# An antibody Fv at the histidine loop of UPF0434 protein B1813_09265

A histidine in a proline-rich loop marked this site on the target, UPF0434 protein B1813_09265 from Actinomycetes. Both chains of the starting antibody Fv, VH and VL, converged on it. Every structure and outcome below was computed, and none rests on a binding measurement.

Target: MAVTLDPQLLDILACPAPDHAPLTPGTPEDPEADALTCTSCGRVYEVRDGIPVLLLDEAVIADESASSDVPPDAEKSTSDGA

Starting design: VH: QVQLQESGPGLVKPSETLSLTCTVSGFSVSGYALHWVRQAPGKGLEWLGVINNYGRPYYNTPFTSRLTISVDTSKNQFSLKLSSVTAADTAVYYCARLYYGAFDHWGQGTLVTVSS VL: EIVLTQSPDFQSVTPKEKVTITCRASQSVHKYLHWYQQKPDQSPKLLIKHATMLVSGIPSRFSGSGSGTDFTLTINSLEAEDAATYYCQQDFYEPYTFGQGTKLEIK

Predicted starting complex, target first:
Amino acid sequence: MAVTLDPQLLDILACPAPDHAPLTPGTPEDPEADALTCTSCGRVYEVRDGIPVLLLDEAVIADESASSDVPPDAEKSTSDGA
Amino acid sequence: QVQLQESGPGLVKPSETLSLTCTVSGFSVSGYALHWVRQAPGKGLEWLGVINNYGRPYYNTPFTSRLTISVDTSKNQFSLKLSSVTAADTAVYYCARLYYGAFDHWGQGTLVTVSS
Amino acid sequence: EIVLTQSPDFQSVTPKEKVTITCRASQSVHKYLHWYQQKPDQSPKLLIKHATMLVSGIPSRFSGSGSGTDFTLTINSLEAEDAATYYCQQDFYEPYTFGQGTKLEIK
């Protein structure tokens, strides 16, 4: 199920991690997941029954495919910084 | 390619304001959380604060009354001002980009000495 | 604030030997623990993120392990170029903190 949040609410929600970065719906693997993902640290928070569970102890680190574990230019491409 | 570069005066008198600028290239200051970290000579690393990708600053507790971090998106720069400095503020100052929880790119650092 | 305590503070090591550096957190940081290498007069360089994940371009002799409060950085066959100071860092809870550092020197 896609996470559907009021756009104004999404603009004021912040990751509870130290830099308090904005959140985006879904996960890198599944934009339709019932989750919010931090745009900075990559923590994934569950959305339960339409309610974001913004708890540091319950966050998970996004999987390797689009996670912070892979630099932006580390894919099979050889173009650094492009 | 991603680069960060600190600039500013290397000598500041006690009680004055330390002012540094970090110029970035290869990415937009508005796209990442951007940090200041310092290192006193012969000592470890100390996190000072961040300006997040919404332009909101957050400071380490000992510095909340003295530290200002700001961003200039038109120049692709962010800056640090630390007021009322003492000799304890002598350090190499680094700007750094956070990517997925870790500091993946750092400036080369600039030594700031607080001395009469 | 979460205090990260590294051991040892200093170690003199022989090339090709295995080196182990530990980082202990004062409370759980789960896997939000990262390792950096800093050579003299250089900025820190990220080696390992999220306790175990080797950063692209870092030699495979480096590895990380642990979760919660106890973490280890391992250099399996030390090279002369690995002489540096190593720092752990957590981003679980504010403020961001670093360990005090572990200096490695080559015998």
């Amino acid at each position: 199920m896609a996470v559907t949040l009021d756009p104004q609410l999404l603009d004021i929600l912040a990751c509870p991690a130290p830099d308090h970065a904005p959140l985006t719906p879904g996960t890198p693997e599944d934009p339709e997941a019932d989750a919010l993902t931090c745009t900075s640290c990559g923590r994934v928070y569950e959305v339960r029954d339409g309610i974001p569970v913004l708890l540091l102890d319950e966050a998970v680190i996004a999987d390797e495919s689009a996670s912070s574990d892979v630099p932006p230019d580390a894919e099979k491409s050889t173009s650094d910084g492009a | 390619q991603v680069q960060l570069q600190e600039s500013g005066p290397g000598l500041v008198k006690p009680s004055e304001t330390l002012s540094l600028t970090c110029t970035v290239s290869g990415f937009s200051v508005s796209g990442y959380a951007l940090h200041w970290v310092r290192q006193a000579p012969g000592k470890g690393l100390e996190w000072l604060g961040v300006i997040n990708n919404y332009g909101r600053p957050y400071y380490n507790t000992p510095f909340t009354s003295r530290l200002t971090i700001s961003v200039d998106t038109s120049k692709n720069q962010f800056s640090l001002k630390l007021s009322s400095v003492t000799a304890a503020d002598t350090a190499v100052y680094y700007c750094a980009r956070l990517y997925y929880g870790a500091f993946d790119h750092w400036g080369q650092g600039t030594l700031v000495t607080v001395s009469s | 604030e979460i205090v990260l305590t590294q051991s040892p503070d200093f170690q003199s090591v022989t090339p090709k030997e295995k080196v182990t550096i530990t980082c202990r957190a004062s409370q759980s940081v789960h896997k939000y623990l990262h390792w950096y290498q800093q050579k003299p007069d250089q900025s820190p360089k990220l080696l390992i993120k999220h306790a175990t994940m080797l950063v692209s371009g870092i030699p495979s002799r480096f590895s990380g392990s642990g979760s919660g409060t106890d973490f280890t950085l391992t250099i399996n066959s030390l090279e002369a170029e690995d002489a540096a100071t190593y720092y752990c860092q957590q981003d679980f809870y504010e403020p961001y903190t670093f360990g005090q550092g572990t200096k490695l020197e080559i015998k």

Numbering is sequential along each chain. At the start, VH surrounded target D19, H20 and P22 and reached T39 to G42. VL met target P18, H20 and R43, along with L56, D57 and I61. Each variant was built on, and compared with, the best design so far, called the template.

## The histidine loop and its flanks

Variant 1 combined VH G101L with VL E94N. The glycine had grazed target S40 and C41, while the glutamate had rested against target P18 and hydrogen-bonded to H20. Predicted binding was far weaker. The complex could not be modelled reliably, so crowding by leucine and loss of the histidine bond both remained possible causes.

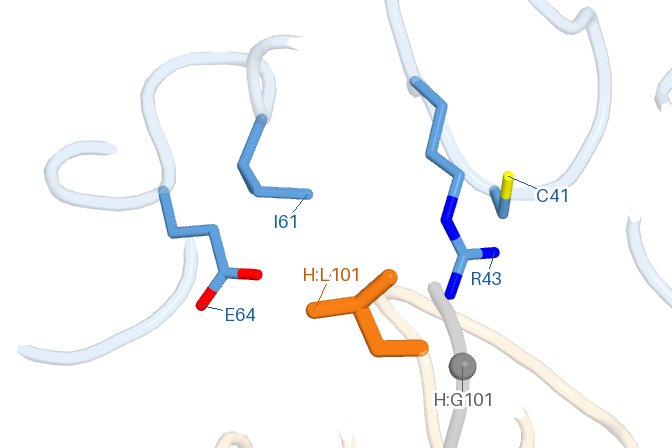
VH G101L is shown with target C41, R43, I61 and E64, with the old side chain in gray, the new one in orange and target residues in blue. These views use one predicted model apiece and draw its polar contacts as dashes; some don't hold up in repeat predictions, and the text doesn't count them.

Variant 2 carried VH N52R and VL Y32I. The asparagine had hydrogen-bonded to the backbone of target D19 and H20, and the tyrosine had lain against target R43 and I61. The pair came out far behind in the prediction, with no dependable binding arrangement. Arginine may be too long to reproduce those backbone bonds, though the missing ring could also have mattered.

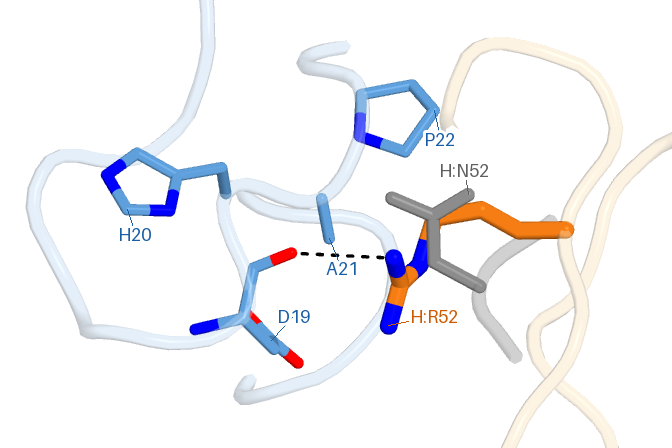
VH N52R is shown beside target D19, H20, A21 and P22.

Variant 3 introduced VH L98E and VL Y93D. The leucine had only brushed target D19 and S40, and the tyrosine had leaned on target L56. Predicted affinity was higher, and this variant became the template. The binder shifted: VL D93 still met target L56, VH N52 gained packing against target D19, and VL K49 reached target E64. VH E98 sat near the like-charged target D19, normally a liability, so the gain may have come from the overall repositioning. Neither mutation could be credited alone.

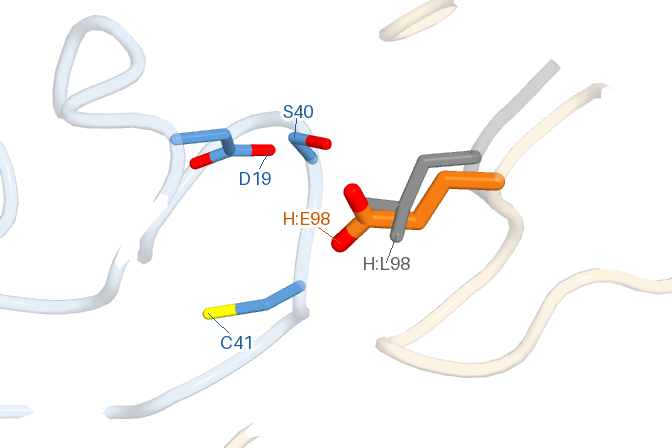
VH L98E is shown with target D19, S40 and C41.

## The VH face, from target H20 to the T39–G42 stretch

Variant 4 paired VH Y58I with VH Y99H. The first tyrosine had covered target D19 and H20, whereas the second had scarcely reached target E64. The calculation strongly disfavored the pair and gave no trustworthy placement. Losing the ring against target H20 was a plausible cause, but the two effects were not separated.

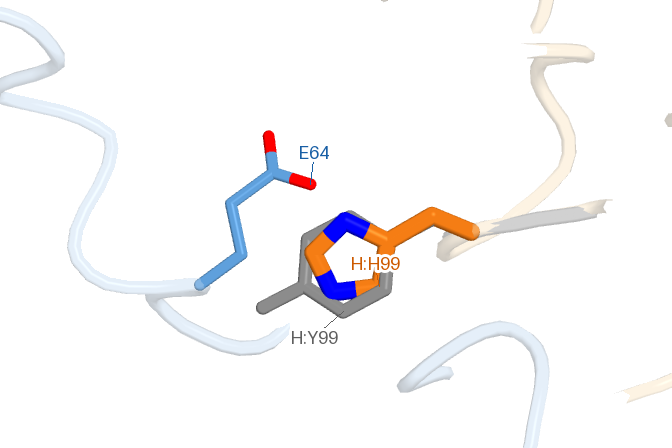
VH Y99H is shown near target E64, with the variant laid onto the template's pose.

Variant 5 made the single mutation VH N53S. The asparagine had hydrogen-bonded to both the backbone and the side chain of target T39. Predicted binding was much weaker, and the binder's position became uncertain. Serine can also form hydrogen bonds, but was probably too short to make these.

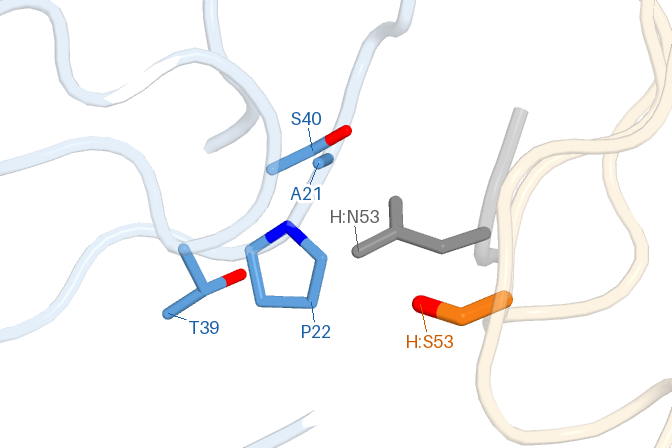
VH N53S is shown among target A21, P22, T39 and S40.

Variant 6 joined VH N53S, at the same target T39 contact, to VH Y100F. The tyrosine had made a backbone-to-backbone hydrogen bond with target S40 and lain across C41, G42 and E64. This variant came out far behind in the prediction, without a reliable complex. Since VH N53S alone had been enough for a large loss, little could be learned about the tyrosine's hydroxyl.

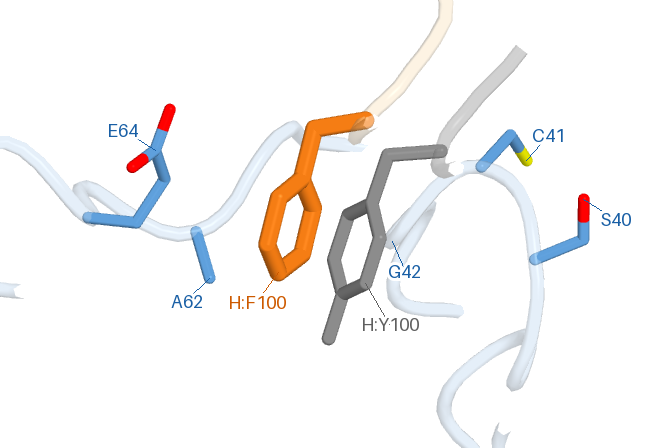
VH Y100F is shown with target S40, C41, G42, A62 and E64.

Variant 7 carried only VH G101S, at a glycine in marginal contact with target C41. Predicted affinity was far lower, and no convincing pose emerged. In this template, the loop may have needed glycine's small size or backbone freedom.

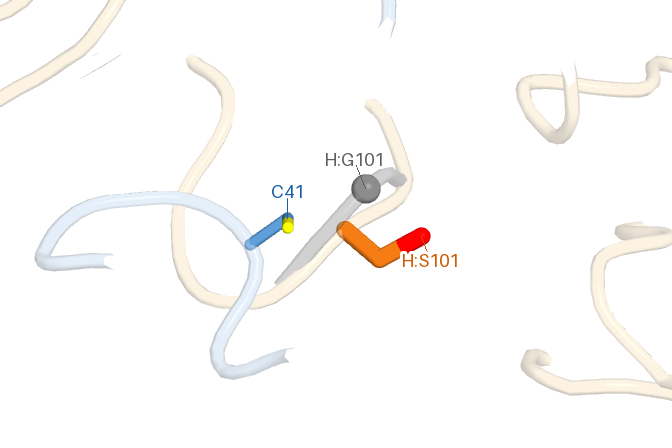
VH G101S is shown near target C41, with the variant laid onto the template's pose.

## Around target prolines P18 and P22

Variant 8 introduced VL Y96V where the tyrosine had rested on target P18. The calculation favored it, and it was carried forward as the template. Valine kept the proline contact while the binder moved. VH E98 now touched target D19 and hydrogen-bonded to S40, the packing of VH N52 moved from target D19 to A21, and VH Y58 left target D19. The smaller hydrophobic side chain may have let the target loop settle more comfortably.

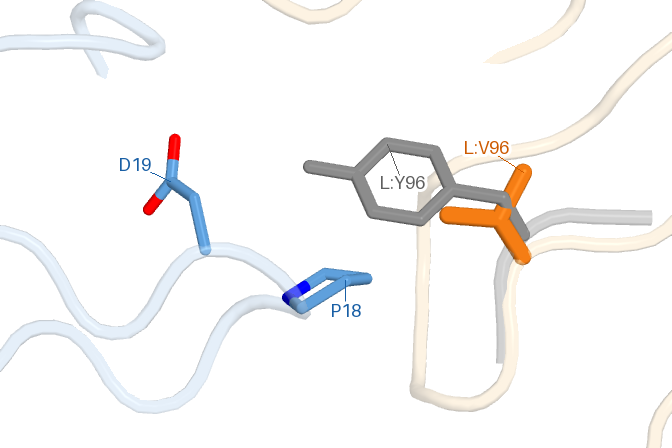
VL Y96V is shown beside target P18 and D19.

Variant 9 combined VH Y58F and VH E98G. The tyrosine had contacted target H20, and the glutamate had touched target D19 and bonded to S40. Predicted binding was about the same, so the template stayed. In a shifted pose, phenylalanine covered target D19 and H20, while glycine made no lasting contact. The hydroxyl and the glutamate both seemed dispensable, although opposing effects could have cancelled.

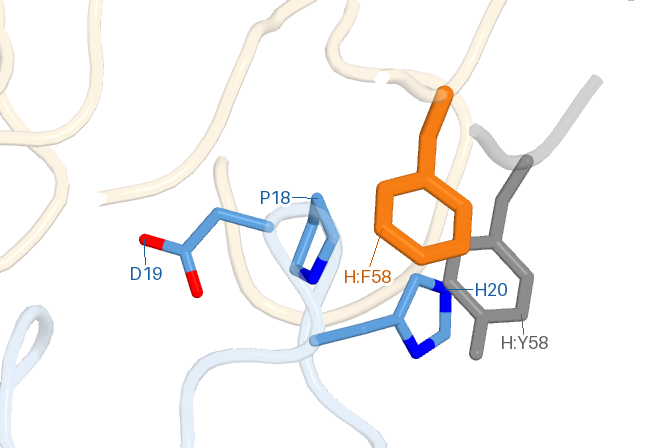
VH Y58F is shown with target P18, D19 and H20.

Variant 10 carried VH N53D and VL H50Q. The asparagine had hydrogen-bonded to target T39, and the histidine had sat against target I61. The pair was expected to hurt binding and was set aside. The binder moved, aspartate touched target P22 without bonding to T39, and glutamine found no steady partner. A charged aspartate side chain cannot donate a hydrogen bond as asparagine can, which may explain part of the loss, as may the uncovered target I61.

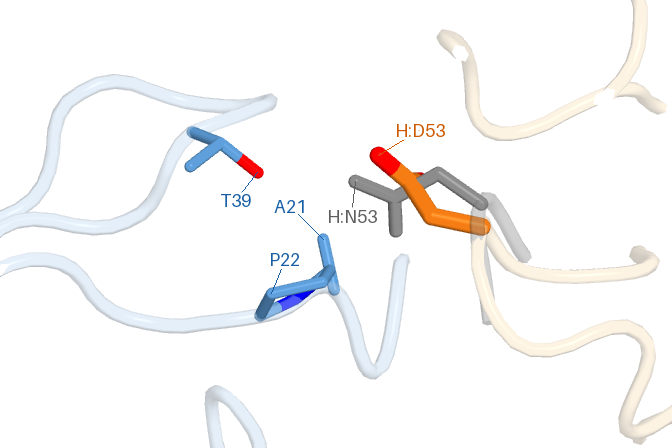
VH N53D is shown with target A21, P22 and T39, with the old binder laid onto the new pose.

Variant 11 brought together VH G31D and VH Y54A. The glycine had made no consistent contact, and the tyrosine had lain against target P22. The variant came out ahead in the prediction and became the template. Alanine still reached target P22, suggesting that a ring was unnecessary there, and aspartate just grazed target T78. These small contact changes did not explain the gain or show which mutation produced it.

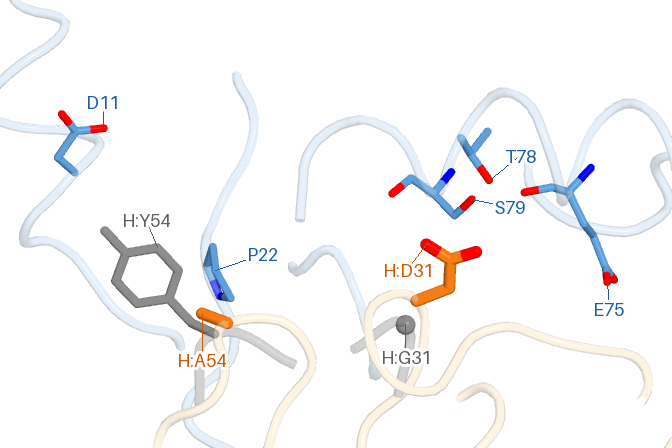
VH Y54A and VH G31D are shown with target D11, P22, E75, T78 and S79.

## The partner of target H20, and the third VH loop

Variant 12 made the mutation VL E94L. The glutamate had touched target P18 and hydrogen-bonded to H20. Predicted affinity was much lower. Leucine preserved the proline contact but could not bond to the histidine, and VH E98 lost its packing against target D19. Hydrophobic contact alone was apparently not enough here.

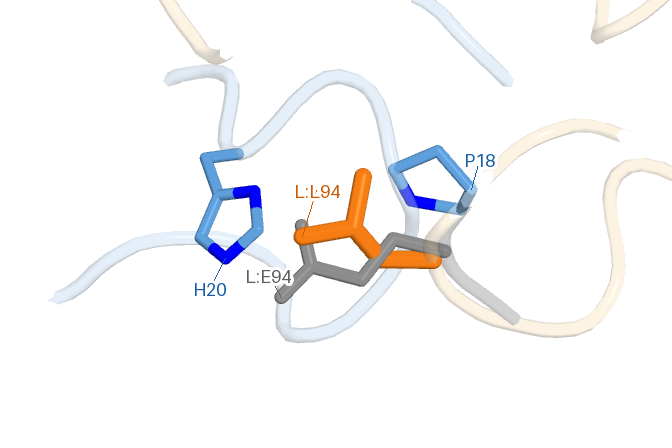
VL E94L is shown with target P18 and H20.

Variant 13 paired VH G101S with VL E94D. The glycine had skimmed target C41, and the glutamate had engaged target P18 and H20. The prediction was roughly level, and the template was kept. Aspartate retained both contacts, including the hydrogen bond, which supported a role for a carboxylate there. Serine lightly touched target S40, C41 and R43, and VH R97 gained a salt bridge to target D73. The contrast with variant 7 suggested that tolerance of serine depended on context, either the intervening mutations or the accompanying aspartate.

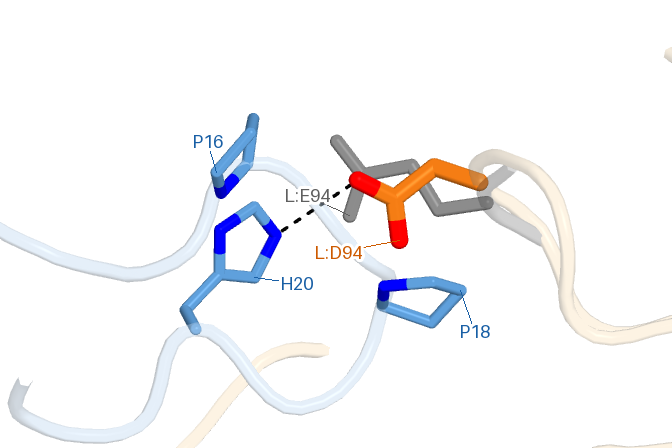
VL E94D is shown with target P16, P18 and H20.

Variant 14 reversed a charge with VH E98K. The glutamate had lain against the acidic target D19 and bonded to S40. Predicted affinity was essentially unchanged, and the mutation was not adopted. Lysine formed a salt bridge with target D19, and VH H35 gained a hydrogen bond to that residue. However, the bond to target S40 disappeared and the acidic VL D91 came close to target D19, so gains and losses may have balanced.

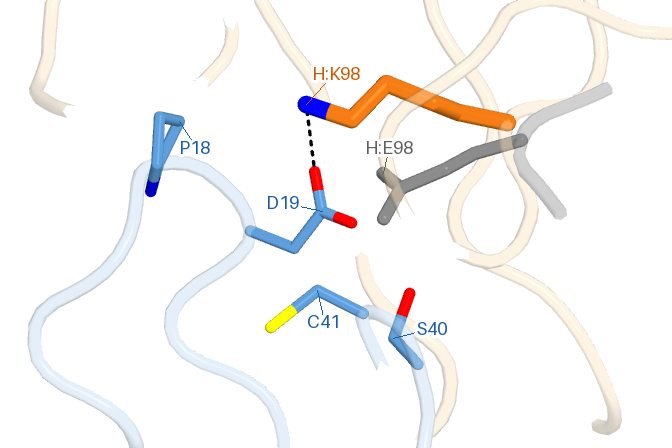
VH E98K is shown among target P18, D19, S40 and C41.

Variant 15 introduced VH Y99F at a tyrosine that had only brushed target E64. The calculation showed no clear preference, leaving the template in place. Phenylalanine made no persistent contact, so the hydroxyl had probably contributed little.

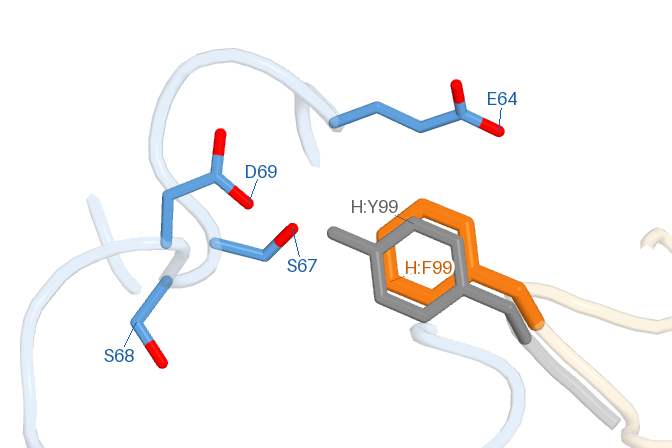
VH Y99F is shown near target E64, S67, S68 and D69.

## The whole interface

The best design overall was variant 11: VH: QVQLQESGPGLVKPSETLSLTCTVSGFSVSDYALHWVRQAPGKGLEWLGVINNAGRPYYNTPFTSRLTISVDTSKNQFSLKLSSVTAADTAVYYCAREYYGAFDHWGQGTLVTVSS VL: EIVLTQSPDFQSVTPKEKVTITCRASQSVHKYLHWYQQKPDQSPKLLIKHATMLVSGIPSRFSGSGSGTDFTLTINSLEAEDAATYYCQQDFDEPVTFGQGTKLEIK

It carried VH G31D, Y54A and L98E, together with VL Y93D and Y96V. Its predicted binding was far stronger than that of the starting design, and its interface was modelled with confidence.

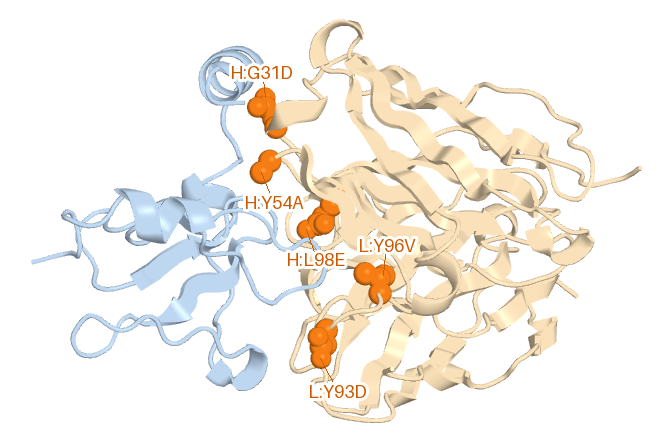
The final complex is shown with the target in pale blue, the binder in pale orange and the side chains that differ from the start as orange spheres.

The predictions favored well-fitted polar partners for the target's loops. The clearest were a carboxylate at VL 94 for target H20 and an asparagine at VH 53 for target T39. VH N52, bonded to the backbone of target D19 and H20, and an aromatic ring at VH 58 also looked worth keeping, although that evidence came from paired mutations. Against the prolines, compact hydrophobic residues sufficed: valine at VL 96 for target P18 and alanine at VH 54 for target P22.

Other modelled contacts were never tested singly. VH Y100 lay along target S40 to G42, and VL D91 and K49 formed salt bridges with target R43 and E64, respectively. VL H30, Y32, H50 and F92 together covered target L56, D57 and I61.

The calculation left some freedom at VH 98, where pairing a positive charge with target D19 brought no net gain, and it accepted phenylalanine at VH 99. Glycine remained the safest choice at VH 101. The mutations it most clearly argued against were those that shortened VH N53 or left target H20 without its hydrogen-bond partner at VL 94.